Designing a minibinder against a putative addiction module antidote protein

The chemical problem at this site is a mixed, mostly helical surface on which greasy side chains lie among arginines, lysines and other polar groups. A binder has to cover the nonpolar parts without leaving charges buried and unpaired. The target is a putative addiction module antidote protein from Pseudomonadota, possibly a single domain of it, and the binder is a helical protein of 83 residues.

Target sequence: MSQIQDFPVRAESAEARTLNDILDRTQDDAAQIILALGALAKNYGMSRLARETGLSRESLYKSLSGTRSPEFATILKILSALDLDLVVRDKPISAR

Starting design: SDEFEFYQNFLKNPELAVALISLYTLKIKNIKNPDMSIEDLKDDKAFLKEAVKKYKDSEVYKEFKEAYEKIKKLLKEKKKKEQ

Computed backbone of the complex, before any changes:
Amino acid sequence: MSQIQDFPVRAESAEARTLNDILDRTQDDAAQIILALGALAKNYGMSRLARETGLSRESLYKSLSGTRSPEFATILKILSALDLDLVVRDKPISAR
Amino acid sequence: SDEFEFYQNFLKNPELAVALISLYTLKIKNIKNPDMSIEDLKDDKAFLKEAVKKYKDSEVYKEFKEAYEKIKKLLKEKKKKEQ
């Protein structure tokens, strides 16, 4: 039961918790979501991320600026380099 | 520049800035900097310098200032080792 090789390492990583906390509070604003990913990218290191994704540092700053429309494939490359998966869940039902 | 635009858009949102400072705090606390490049440390320093200026009258000023000072120290140490 200690196999973790092909699954998310630490489902509760600080990076994943931080991003998900921001997403829970965001009003489905694409710019806010992209900037939240930018926080993780900045913490990881933009030069390191550029090397691992094959993107230039300049392209990363453009894609994560919140004022551009990056391709979704670019977002997936960034998430993959950060060792993150996308997971879809139902929105919570709100009485308020 | 694209980097400057990123900084300005990011710093308009204090929740994102606080989230980033939380990540920096964990990074600095848990790392002896084996994989931080000088280029990335320079980026961190530039960003934190702007954040300190932006939030100087805020409750989060102390956290940004501490992160800024720690990144400056790490950058100096990294440069000395690579000379």

All structures and effects described here come from computation, and none was measured in an experiment. In the starting model, the binder's first three helices meet the target. Each design below is made from the best design so far and compared with it.

1. Q: What does Asp44Glu do in the binder's third helix? A: The predicted effect is negative. Asp44 forms a salt bridge with target Lys42, whereas the glutamate variant cannot be placed confidently on the target. Since the charge is unchanged, the extra methylene may put the carboxylate in a less useful position. The starting design stays.

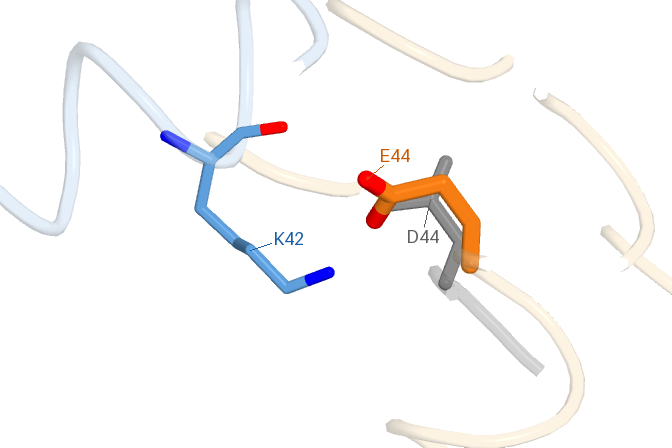
Asp44Glu is overlaid on the earlier pose near target Lys42, with the old side chain gray, the new one orange and target residues blue. Each close-up shows one of several predicted models, with close polar atoms joined by dashes; the text follows the consensus of the predictions, so the two can differ.

2. Q: How does Glu39Phe, in the same helix, fare? A: It has a strongly negative predicted effect and is dropped. Glu39 hydrogen-bonds to target Ser47, and both lies against and forms a salt bridge with target Arg57. Phenylalanine can supply neither polar interaction, which may be why no reliable binding arrangement emerges.

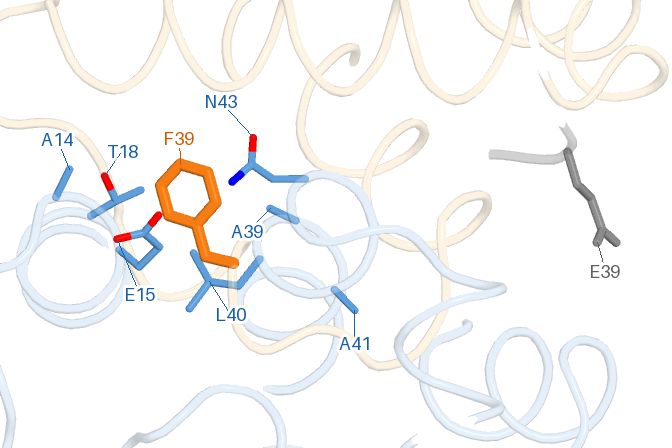
Glu39Phe is overlaid on the earlier pose, with target residues including Ala14, Glu15, Thr18 and Asn43.

3. Q: What follows from Phe10Val in the first helix? A: The predicted effect is positive. Phe10 rests on target Leu35 and Ala39, while valine only grazes Leu35. Elsewhere, binder Asp2, Asn9 and Glu15 gain packing against target Tyr61, Leu35 and Arg25, respectively. A smaller side chain may let its neighbors settle closer. This becomes the best design so far.

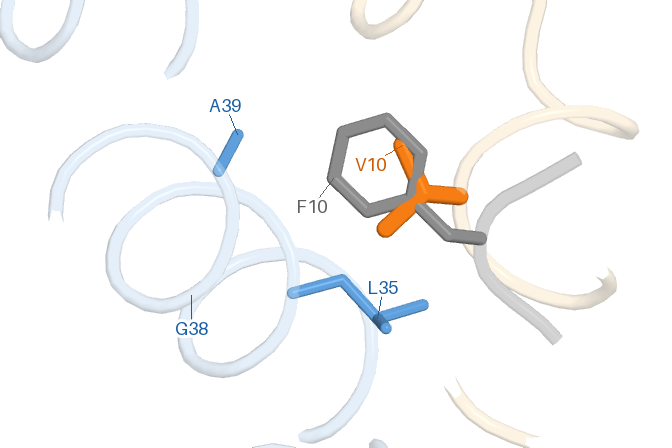
Phe10Val is shown with target Leu35, Gly38 and Ala39.

4. Q: What happens with Tyr24Phe in the second helix? A: The predicted effect is strongly negative, so tyrosine stays. Tyr24 only brushes target Lys42 and Asn43, yet removing its hydroxyl leaves the modelled complex uncertain. Such light contacts do not explain so large an effect.

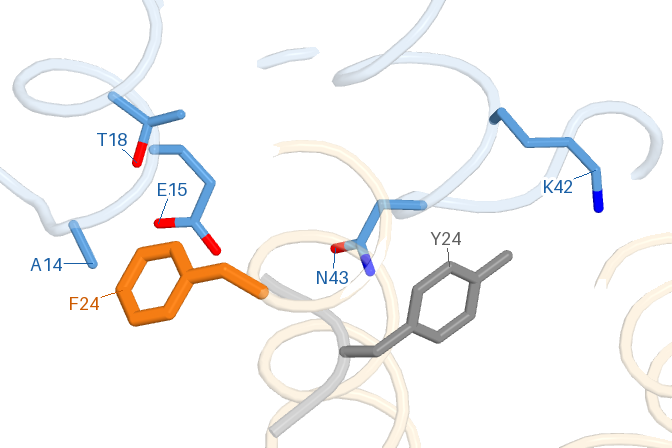
Tyr24Phe is overlaid on the earlier pose, with target residues including Lys42 and Asn43.

5. Q: And Tyr24Asp+Asp40Asn together? A: This pair is strongly negative in the prediction and is discarded. Asp40, in the third helix, lies against target Gly45 and Ser47 and hydrogen-bonds to Ser47 and the backbone of Met46, Ser47 and Arg48. A carboxylate suits backbone NH groups, and a neutral amide may serve less well. But the ring at binder position 24 is lost too, and the variant has no dependable placement, so neither substitution can be singled out.

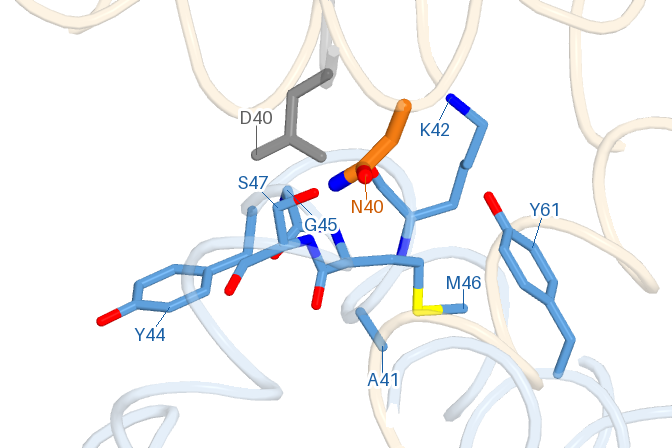
Asp40Asn is overlaid on the earlier pose, with target residues including Gly45, Met46 and Ser47.

6. Q: What does Glu39His bring? A: A strongly negative predicted effect, so glutamate remains. Glu39 engages target Ser47 and Arg57, and with histidine the docking becomes doubtful. Histidine can form hydrogen bonds but, like phenylalanine, carries a ring and no negative charge. Both results suggest that a flexible acid suits this arginine-rich edge.

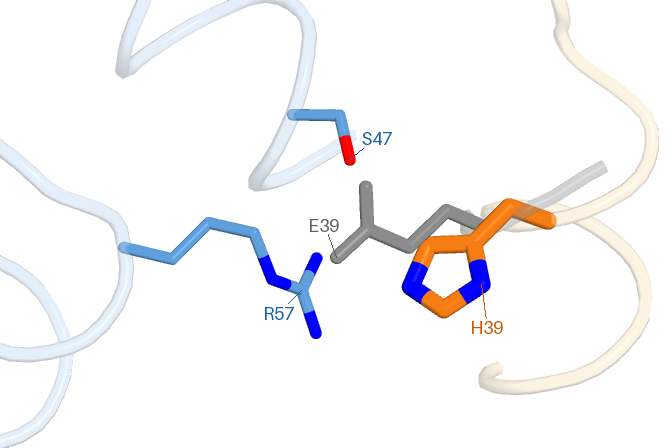
Glu39His is shown with target Ser47 and Arg57.

7. Q: How does Lys27Glu, in the second helix, compare? A: Its predicted effect is strongly negative, and it is set aside. Lys27 hydrogen-bonds to the backbone of target Asn43, near a helix end where carbonyl oxygens are typically exposed. Glutamate cannot donate such a bond and may be repelled there. The model finds no convincing fit for it.

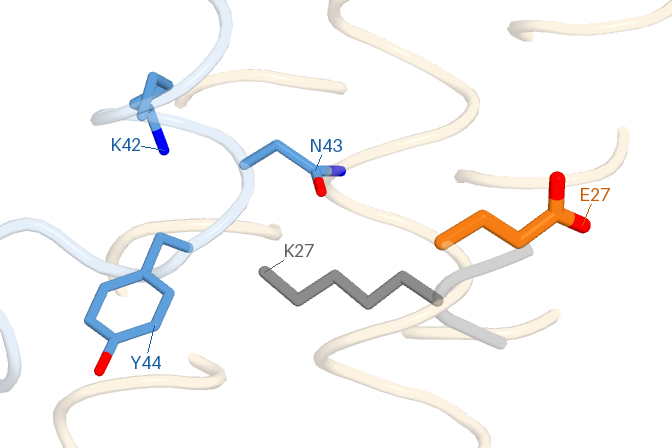
Lys27Glu is overlaid on the earlier pose beside target Lys42, Asn43 and Tyr44.

8. Q: What comes of Asp44Met? A: The predicted effect is negative, and aspartate is kept. The salt bridge to target Lys42 disappears, and methionine makes no lasting contact. Other contacts shift: binder Tyr7 gains a hydrogen bond to target Lys42, while binder Glu39 and Asp40 lose packing on target Arg57 and Gly45. Together with the glutamate result, this suggests a preference for a short acid.

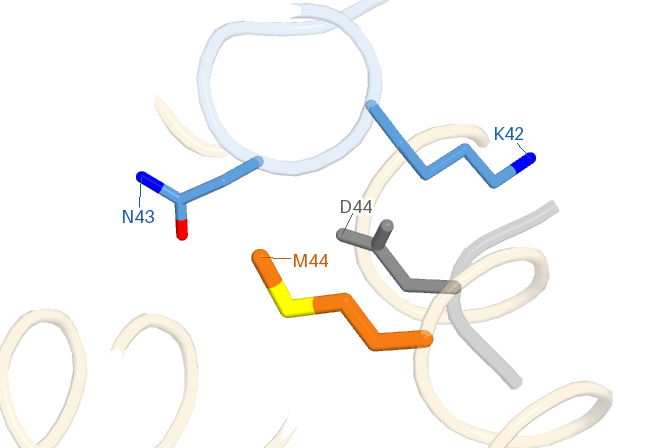
Asp44Met is shown with target Lys42 and Asn43.

9. Q: What about Ile31Ala, in the loop after the second helix? A: The predicted effect is neutral. Neither side chain holds a contact with the target, so trimming this one plausibly costs the interface little. The substitution is not carried forward.

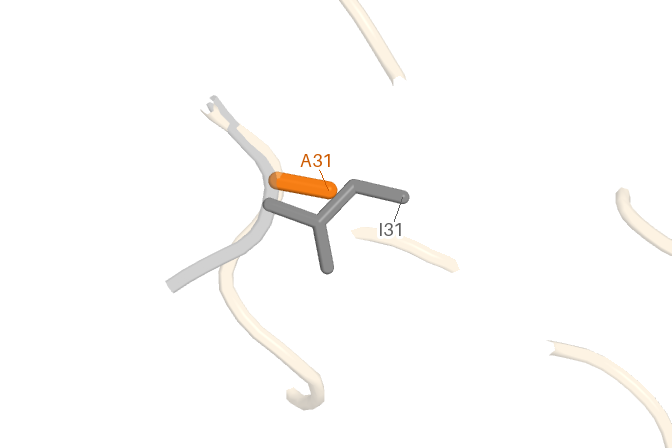
Ile31Ala is shown, with no target residue near enough to draw.

10. Q: How does Leu20Phe+Asp43Asn turn out? A: The pair has a strongly negative predicted effect and is not kept. Leu20, in the second helix, sits on target Ala39. Asp43, in the third, forms a salt bridge with target Arg57, a hydrogen bond to Tyr61 and a backbone hydrogen bond to Lys42. The variant's position on the target is uncertain. Crowding by the ring, loss of the charge, or both could be responsible.

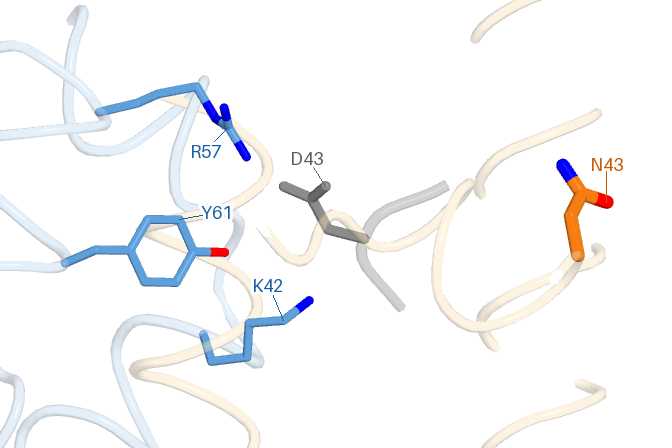
Asp43Asn is overlaid on the earlier pose among target Lys42, Arg57 and Tyr61.

11. Q: What is the effect of Tyr24Ser? A: It is predicted to be strongly negative, and tyrosine again stays. In place of the light touch on target Lys42 and Asn43, there is no trustworthy model of the complex. Serine offers a hydroxyl without a ring, and phenylalanine a ring without a hydroxyl. The whole tyrosine may be needed, though its contacts do not show why.

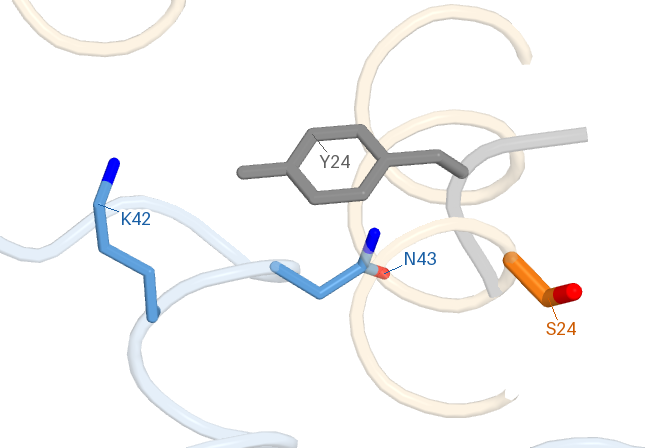
Tyr24Ser is overlaid on the earlier pose next to target Lys42 and Asn43.

12. Q: Where does Asp43Glu lead? A: To a negative predicted effect, so it is left out. Aspartate links target Lys42, Arg57 and Tyr61, whereas glutamate yields no well-defined complex. Charge alone seems insufficient, and reaching both the arginine and the tyrosine may depend on the shorter side chain.

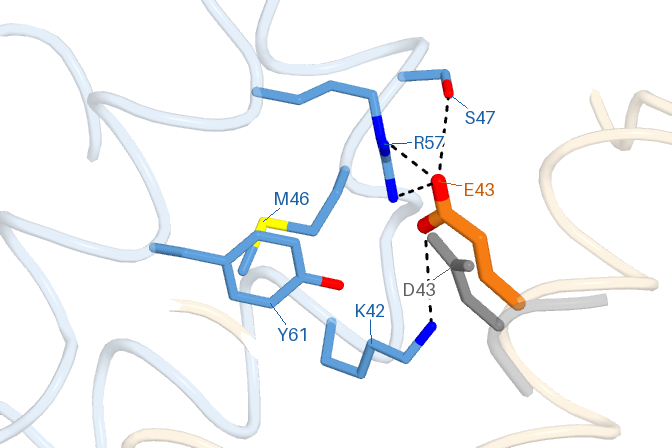
Asp43Glu is shown with target residues including Lys42, Arg57 and Tyr61.

13. Q: What does Tyr7Asp do in the first helix? A: The predicted effect is strongly positive. Tyrosine lies against target Lys42, while aspartate forms a salt bridge with it. Binder Glu3 also pairs with that lysine, and binder Phe6 extends its packing to target Met46 and Ser65. These gains apparently outweigh binder Asp2 losing target Tyr61 and Arg68, and binder Glu5 losing target Thr67. The lysine seems better served by a countercharge than by a ring. This is now the best design so far.

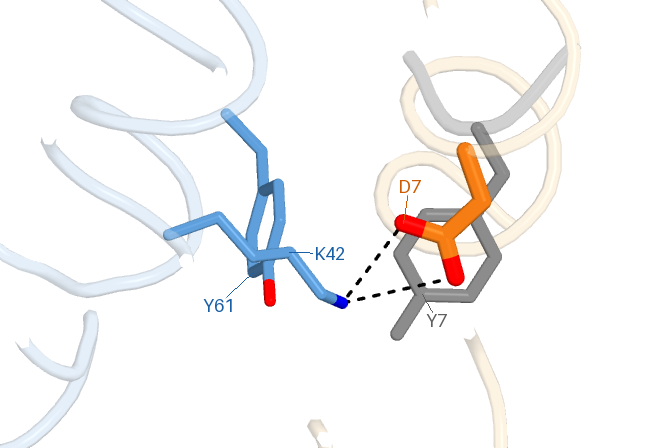
Tyr7Asp is shown with target Lys42 and Tyr61.

14. Q: What results from Phe6Leu+Lys27Leu? A: The prediction is strongly negative, and both original residues remain. Phe6, in the first helix, nestles among target Gly38, Lys42, Met46, Tyr61, Leu64 and Ser65, and Lys27 bonds to the backbone of target Asn43. Leucine may underfill the first site and cannot donate a side-chain hydrogen bond at the second. With no secure placement for the variant, their separate effects are unknown.

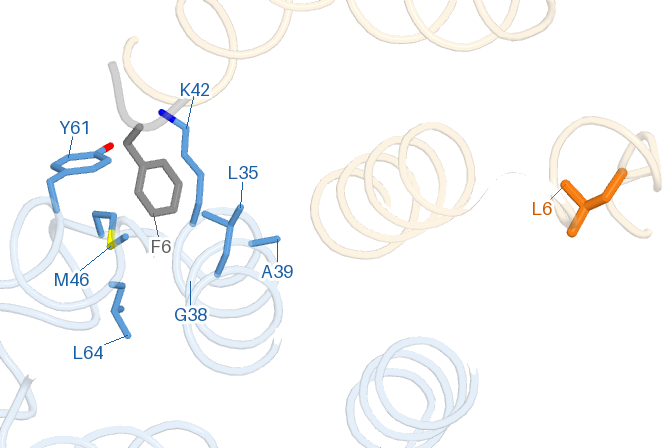
Phe6Leu is overlaid on the earlier pose, with target residues including Gly38, Met46, Tyr61 and Leu64.

15. Q: And Phe6Arg by itself? A: Here the predicted effect is negative, so phenylalanine is retained. Arginine keeps the packing on target Tyr61 and Ser65 but loses Gly38, Lys42, Met46 and Leu64. Binder Glu3 gives up its salt bridge with target Lys42, although binder Asp40 gains one with target Arg57. A broad, nonpolar ring probably fills this hollow better than a flexible, charged chain.

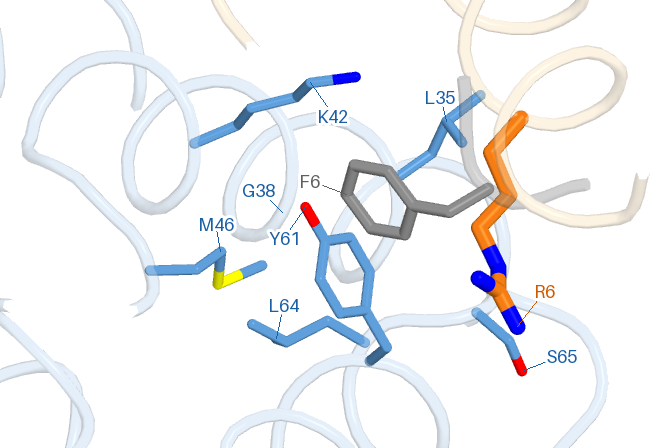
Phe6Arg is shown with target residues including Gly38, Met46, Tyr61, Leu64 and Ser65.

16. Q: How does Val10Ile fare? A: Its predicted effect is neutral, and valine stays. In this background both residues rest on target Leu35 and Ala39, though with isoleucine the salt bridge from binder Glu3 to target Lys42 is lost. Either compact, branched side chain appears adequate for this nonpolar patch.

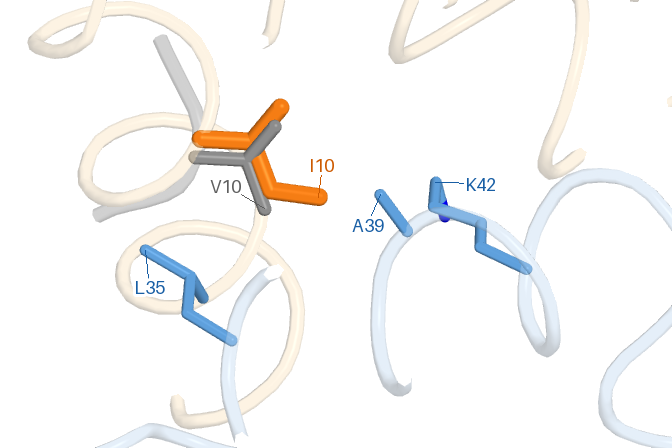
Val10Ile is shown with target Leu35, Ala39 and Lys42.

17. Q: What happens with Leu23Ala in the second helix? A: A strongly negative effect is predicted, and leucine is kept. Leu23 reaches target Ala14, Glu15, Leu40 and Asn43, spanning two helices. Alanine is probably too short to fill that space, and the modelled docking becomes unreliable.

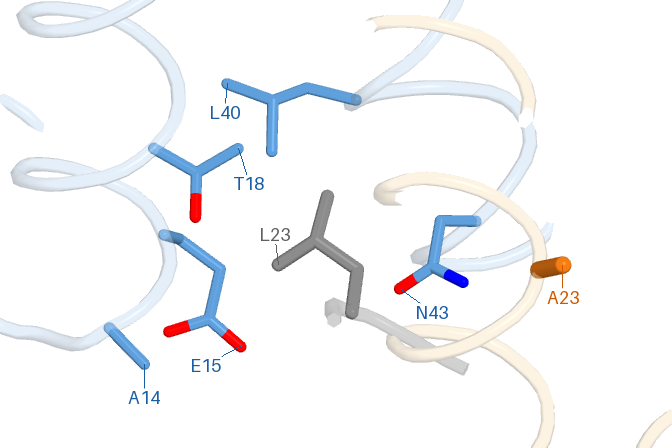
Leu23Ala is overlaid on the earlier pose among target Ala14, Glu15, Thr18, Leu40 and Asn43.

18. Q: What does Lys54Val+Leu74Val do in the third and fourth helices? A: The predicted effect is positive, and both substitutions are carried forward. Neither position has a stable contact with the target before or after, and binder Leu23 loses its packing on target Leu40. The contacts do not explain the gain. An effect on the binder's own helices is possible, but it cannot be assigned to either substitution.

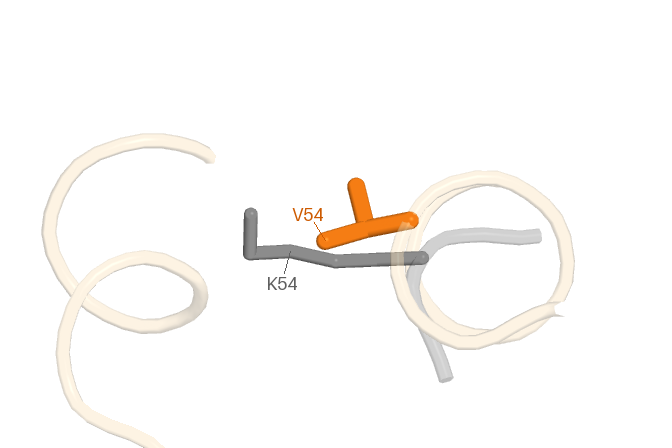
Lys54Val is shown, with no target residue within drawing range.

The best design overall carries Tyr7Asp+Phe10Val+Lys54Val+Leu74Val. It is predicted to be far better than the starting design, with a confidently modelled interface.

Final design: SDEFEFDQNVLKNPELAVALISLYTLKIKNIKNPDMSIEDLKDDKAFLKEAVKVYKDSEVYKEFKEAYEKIKKVLKEKKKKEQ

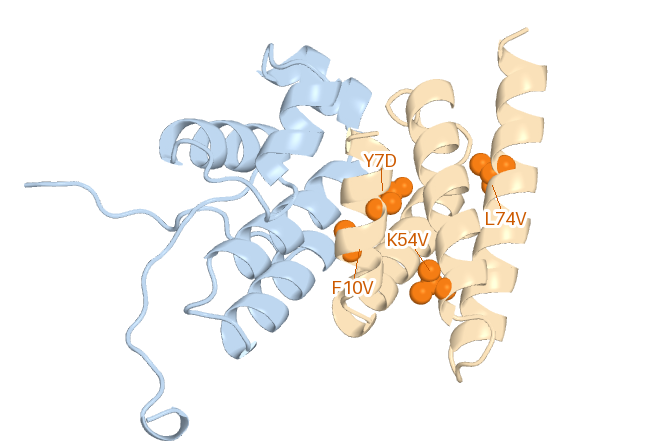
The whole final complex is shown with the target pale blue, the binder pale orange and the side chains that differ from the start as orange spheres.

For this target, the predictions favor nonpolar anchors bordered by well-placed acids. Binder position 6 suits a phenylalanine in the hollow by target Met46, Tyr61 and Leu64, and position 23 a leucine near target Ala14 and Glu15. Position 10 suits valine or isoleucine against target Leu35. Binder Leu16 and Leu20 add packing, though neither was tested alone.

Among the acids, the predictions favor Asp7 facing target Lys42, Asp43 between target Arg57 and Tyr61, and Glu39 beside target Ser47, where it pairs with target Arg51 in the final model. Binder Asp40 bonds to the target backbone around Ser47, but was changed only in a pair. Binder Asp44 is preferred to its tested replacements, although its salt bridge is absent from the final model. Binder Tyr24 and Lys27 are best kept beside target Asn43.

The changes to avoid, by these predictions, are lengthening binder Asp43 or Asp44, putting a ring at position 39, reversing the charge at 27, placing arginine at 6, shrinking Leu23, and replacing Tyr24, even with phenylalanine.